User: How does a minibinder grip a surface where oily helix side chains lie among charged residues and loops? The target is a methyltransferase type 11 domain-containing protein from the Terrabacteria group.

Target sequence: MNLNSYNYTTRSGKFQVWAGILSGIQLRGDEQVLDLGCGRGAVLLMAAKLLPTGKATGIDLWKTNDQSGNAMEVTTRNAELEGVAERVELHTADMQKLPFADNTFDVILSSLAIHNIPEAAGRSHAIDEAVRVLKPGGKLRIADFRNTQAYERRLQELGMLDVKHQTLDWRFWYGSPWTATKLVSARKPA

Starting binder: MKSLREQWREAARSYDEFHEANGGIDMDGPAPSEDPEEREKKLELLRKAVRAIKLAMAIAAEEAQ

Expert: It must cover the nonpolar patches without leaving buried charges unpaired. The starting design, our first baseline, offers two helices and the loop between them. All structures and binding effects here come from computation, not measurement.

User: Binder R5, in the first helix, only grazes target M1. What does R5Y do?

Expert: It is expected to hurt badly, and the variant has no reliable placement on the target. So faint a starting contact doesn't explain the loss.

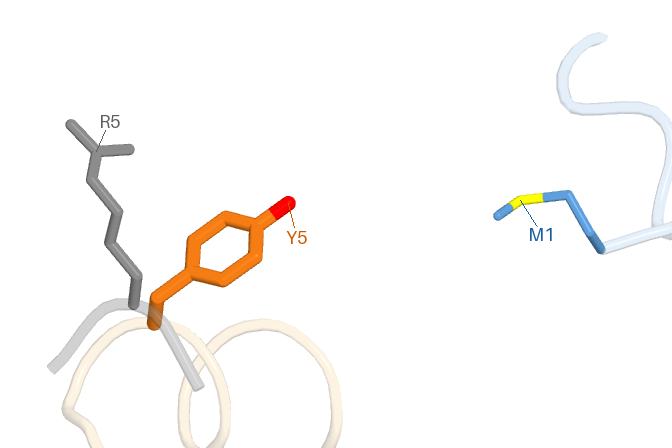
R5Y near target M1, with the old side chain gray, the new one orange and target residues blue. Each close-up shows one of several predicted models, with close polar atoms joined by dashes; the text counts only contacts that most of the models share.

User: M57, in the second helix, lies against target S23, Q26 and L27. How about M57I?

Expert: Predicted affinity falls sharply, with no dependable binding arrangement. Isoleucine branches near the backbone and may fit poorly where flexible methionine can bend.

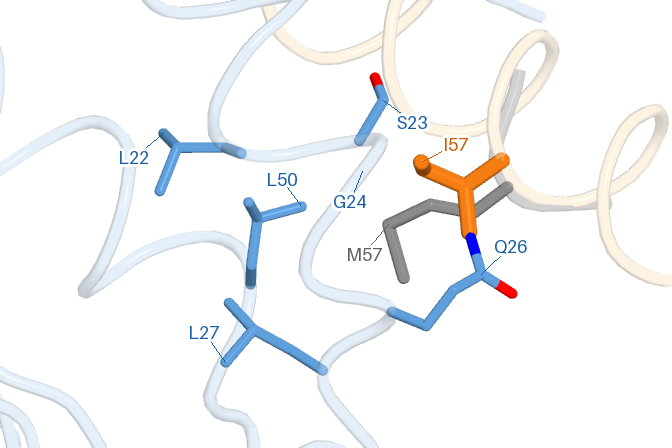
M57I laid onto the baseline pose, near target S23, Q26 and L27.

User: Loop residue G29 makes a backbone hydrogen bond to target R40. And G29L?

Expert: That is predicted to be harmful. Leucine keeps the bond and reaches target R40, G41, A42 and L45. However, the binder moves: H19 meets target S12, while D28 loses its packing against target K14 and L43 leaves target N78. Those losses may outweigh the gains.

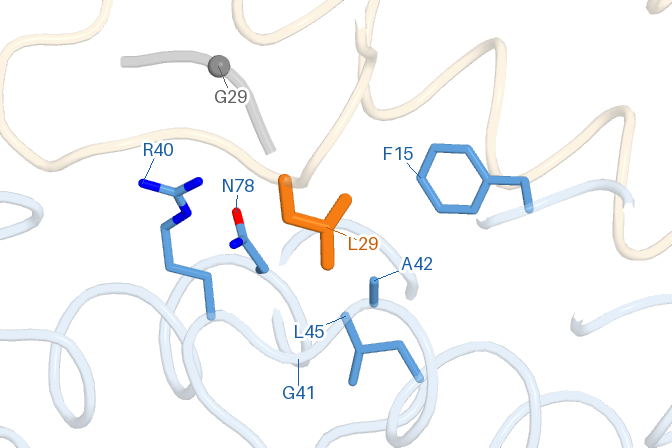
G29L near target R40, G41, A42 and L45, with the old binder laid onto the new pose.

User: What about R5W+S33Y? R5 brushes target M1, and loop residue S33 brushes target V74.

Expert: Predicted affinity falls. W5 finds no lasting partner and Y33 only skims target N70, so neither ring seems to bury much surface. Their separate effects are unknown.

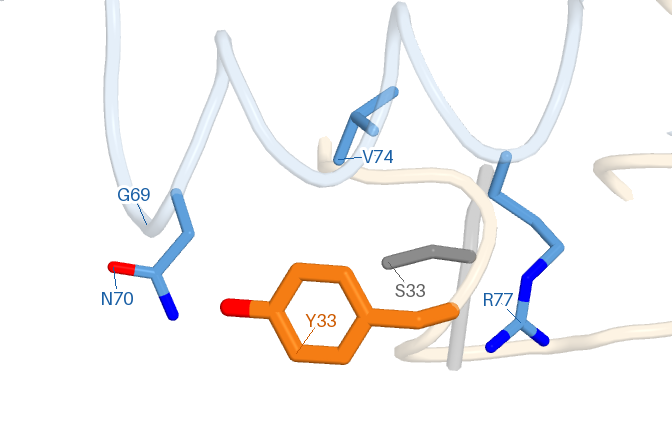
S33Y near target N70 and V74.

User: V50, in the second helix, rests on target M46 and K49. What follows from V50T?

Expert: It is expected to hurt greatly, leaving the complex uncertain. Threonine has nearly valine's shape, but replaces a methyl with a hydroxyl, which is probably costly to bury here.

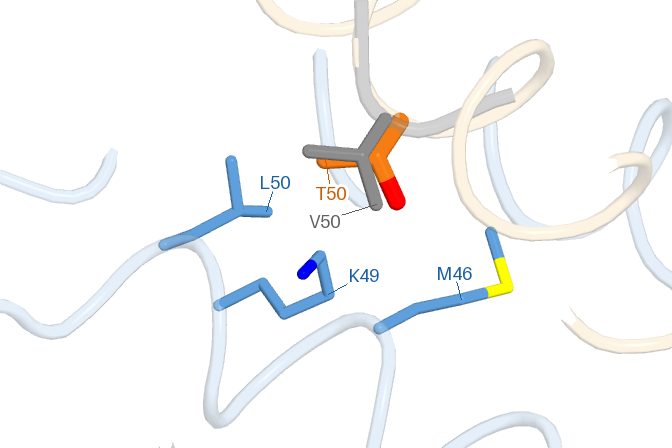
V50T laid onto the baseline pose, near target M46, K49 and L50.

User: Loop residue D28 lies against target K14 and forms a salt bridge with it. How does D28L fare?

Expert: Predicted affinity drops steeply, and no convincing pose emerges. Leucine cannot pair with lysine's charge, and the loop may also depend on aspartate for its shape.

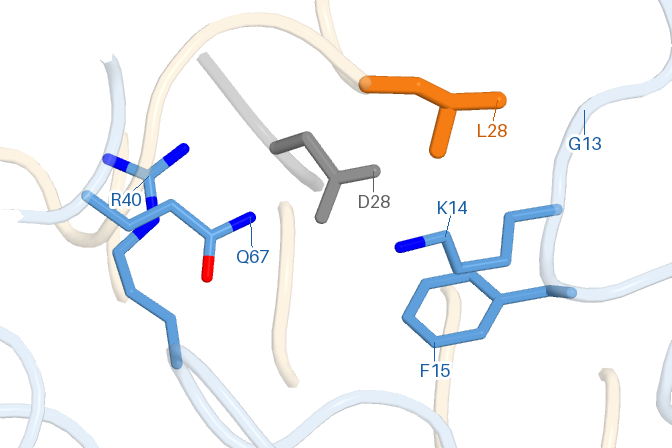
D28L laid onto the baseline pose, near target K14 and R40.

User: A52, in the second helix, has no consistent target contact. What about A52K?

Expert: It is predicted to be very harmful, with the binder's position unresolved. No lost contact accounts for this, though a long, charged side chain might disturb nearby packing.

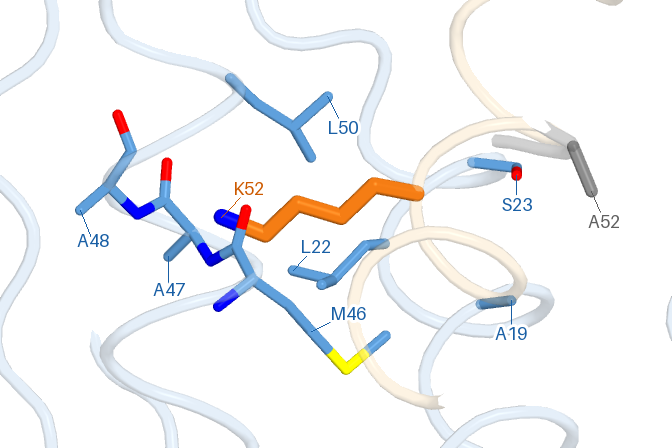
A52K laid onto the baseline pose, near target A19, L22 and S23.

User: Binder L46 sits among target F15, L45, M46 and K49. What happens with L46S?

Expert: Predicted affinity falls a long way, and the binder finds no trustworthy fit. Small, polar serine probably leaves a gap in this largely oily patch.

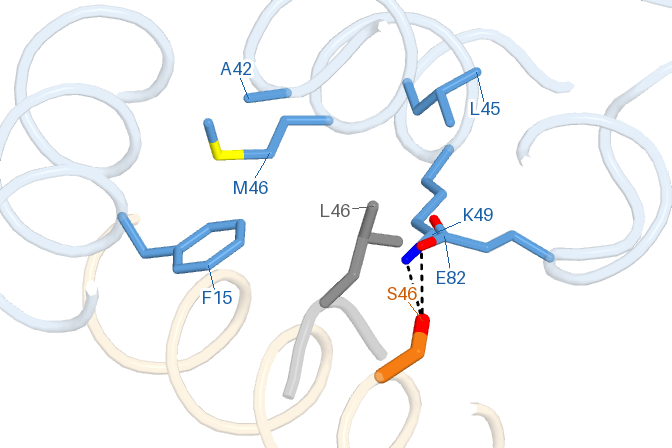
L46S near target F15, L45, M46 and K49.

User: W8, in the first helix, leans on target M1 and Y6. And W8K?

Expert: This mutation is expected to hurt severely, giving no credible complex. Lysine lacks the broad ring that likely covers those residues and may also support the binder's fold.

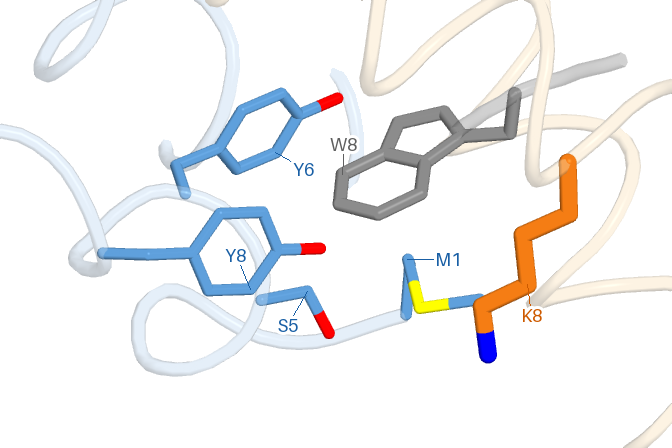
W8K laid onto the baseline pose, near target M1 and Y6.

User: Back at G29, with its backbone bond to target R40, what does G29A do?

Expert: Predicted affinity plunges, and the pose is uncertain. The loop may prefer glycine's flexibility in this design, but that doesn't explain why alanine fares worse than leucine.

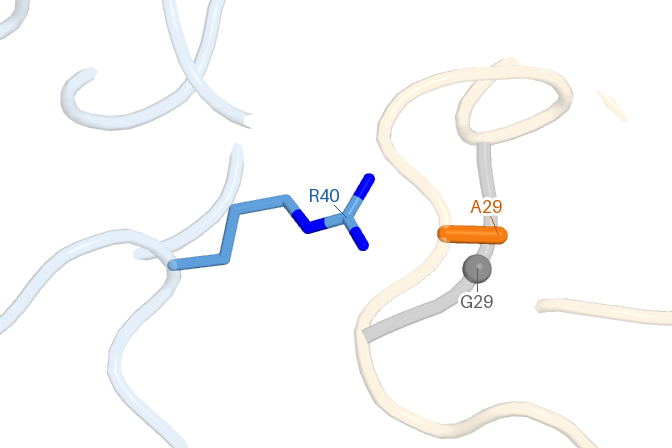
G29A laid onto the baseline pose, near target R40.

User: I53 contacts target A19, L22, S23 and L50, while M57 contacts target S23, Q26 and L27. How about I53V+M57Q?

Expert: The pair is expected to help, and becomes the baseline. V53 keeps target A19, L22 and L50 but leaves S23, and Q57 lightly touches target L22, Q26, L27 and L50. The binder resettles, bringing V50 against target L50. Smaller valine may let the helix seat better, and unbranched glutamine may suit the partly polar edge, but neither can be credited alone.

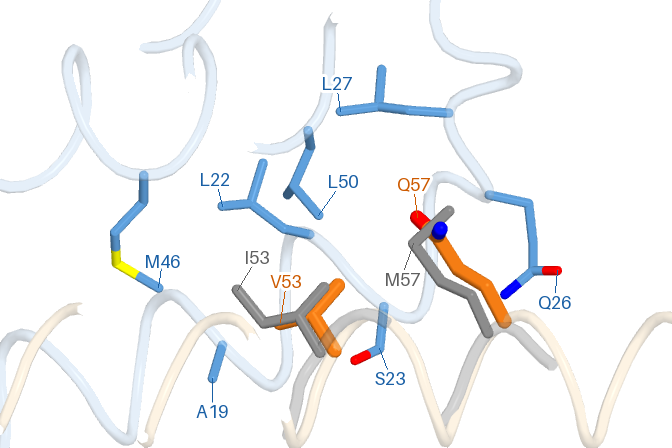
I53V+M57Q near target A19, L22, S23, Q26, L27 and L50.

User: Now D28 just grazes target K14, and second-helix R39 touches target L81 near the like-charged R77. What does D28Y+R39M do?

Expert: Together they are predicted to be very harmful. The binder shifts, with Y28 against target Y174 and M39 against target N78. Any relief from charge repulsion seems outweighed, perhaps by losing aspartate, though either mutation could be responsible.

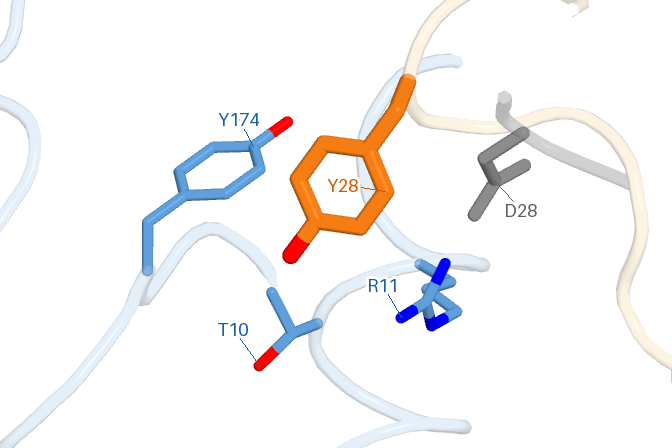
D28Y near target R11 and Y174, with the old binder laid onto the new pose.

User: In this baseline G29 has no stable target contact. What about G29D?

Expert: It is predicted to be harmless but no real gain, so the baseline stays. The binder repositions, D29 forms a salt bridge with target R11, and Q57 hydrogen-bonds to the backbone of target L27. These bonds may merely repay the cost of shedding water. Glycine is evidently not essential in this version.

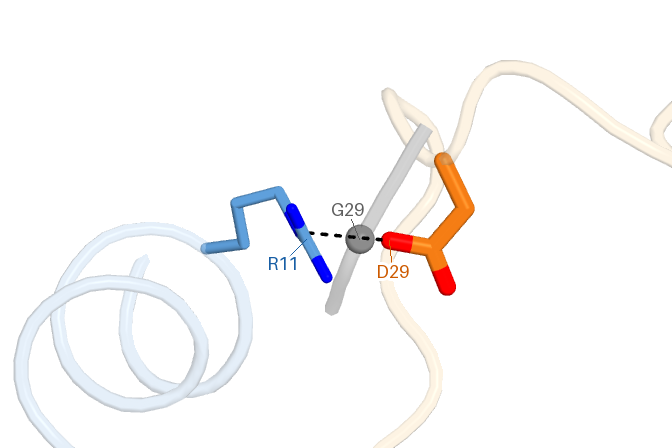
G29D near target R11.

User: A52 now touches target W173. How does A52L fare?

Expert: Predicted affinity rises, making this the baseline. The binder adjusts its seat, and L52 only skims target A19 and S23. Such light contacts hardly explain the gain. Uncharged leucine might steady the helix where lysine did not, although the baselines differ.

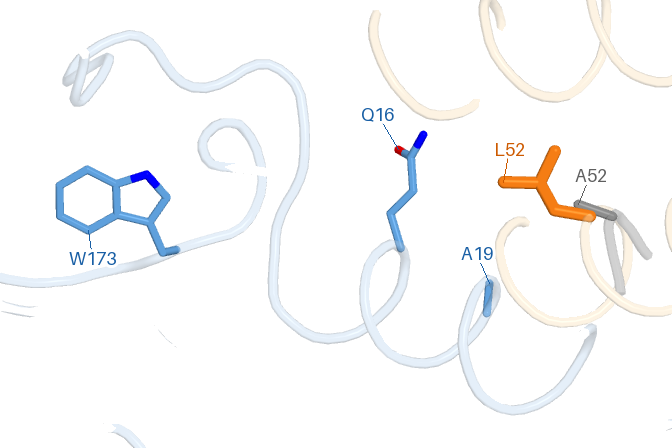
A52L near target Q16, A19 and W173.

User: Here D28 forms a salt bridge with target K14, and second-helix L43 lies on target N78, L81 and E82. What about D28E+L43F?

Expert: The combination is expected to hurt. E28 meets target S12 instead, while F43 keeps leucine's partners. As the binder moves, P32 gains a backbone bond to target R40 and K42 escapes that arginine's like charge. But L46 loses its packing against target L45, and R47 against target E82. Either larger side chain could be unseating the helix.

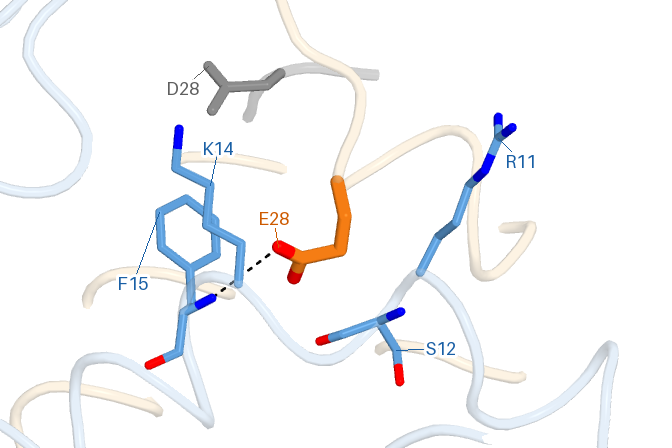
D28E near target S12 and K14, with the old binder laid onto the new pose.

User: Loop residue P30 makes no persistent target contact. What does P30F do?

Expert: It is predicted to be helpful and is carried forward. F30 nestles among target F15, R40, G41, A42, L45 and N78, with a backbone hydrogen bond to R40. Binder P32 also settles against R40, and binder K42 no longer lies near that charge. The ring likely fills a pocket that proline left empty, much the same one L29 reached, but without displacing the binder.

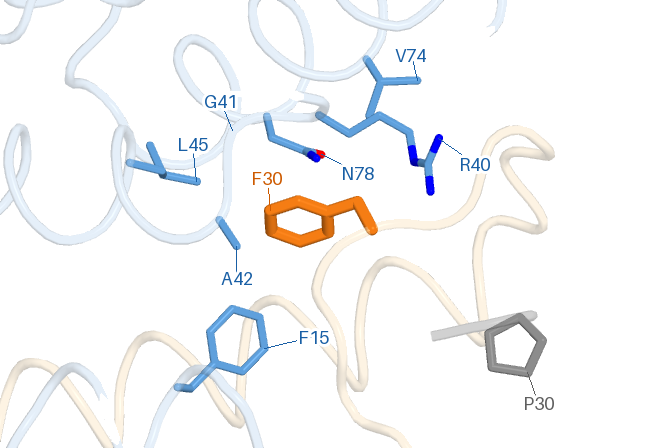
P30F near target F15, R40, G41, A42, L45 and N78, with the old binder laid onto the new pose.

User: Which design is best overall?

Expert: The one carrying P30F+A52L+I53V+M57Q. Its predicted affinity is far above the starting design's, and its interface is modelled with confidence.

Final binder: MKSLREQWREAARSYDEFHEANGGIDMDGFAPSEDPEEREKKLELLRKAVRLVKLAQAIAAEEAQ

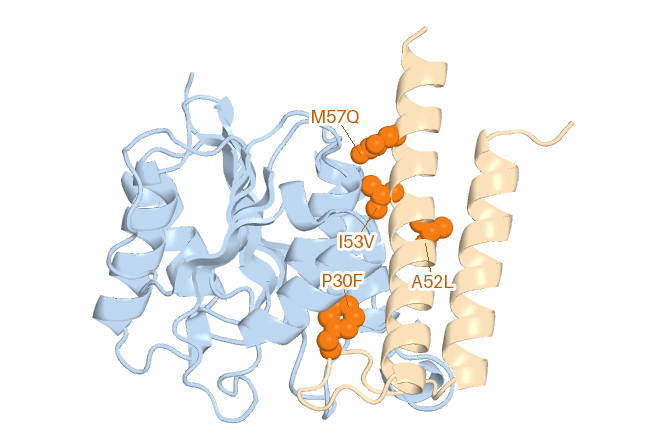
The final complex, with the target pale blue, the binder pale orange and side chains changed from the start as orange spheres.

User: So what does this target want from a binder?

Expert: The predictions favor a nonpolar stripe along the binder's second helix. L46 and V50 cover the patch around target M46 and K49, V53 meets target A19, L22 and L50, and L43 lies against target N78 and L81. From the loop, aromatic F30 fills the pocket by target F15 and L45. At the edges, binder R47 pairs with target E82, and the loop backbone bonds to target K14, R40 and N70. Leucine is favored at binder position 52, and glutamine at 57 alongside V53.

The predictions argue against polar side chains at binder positions 46 and 50, lysine at 8 or 52, isoleucine at 57 and aromatics at 5. They also favor keeping D28, despite its variable contact with target K14, and avoiding alanine or leucine at 29. New contacts seem to pay best when the existing packing survives.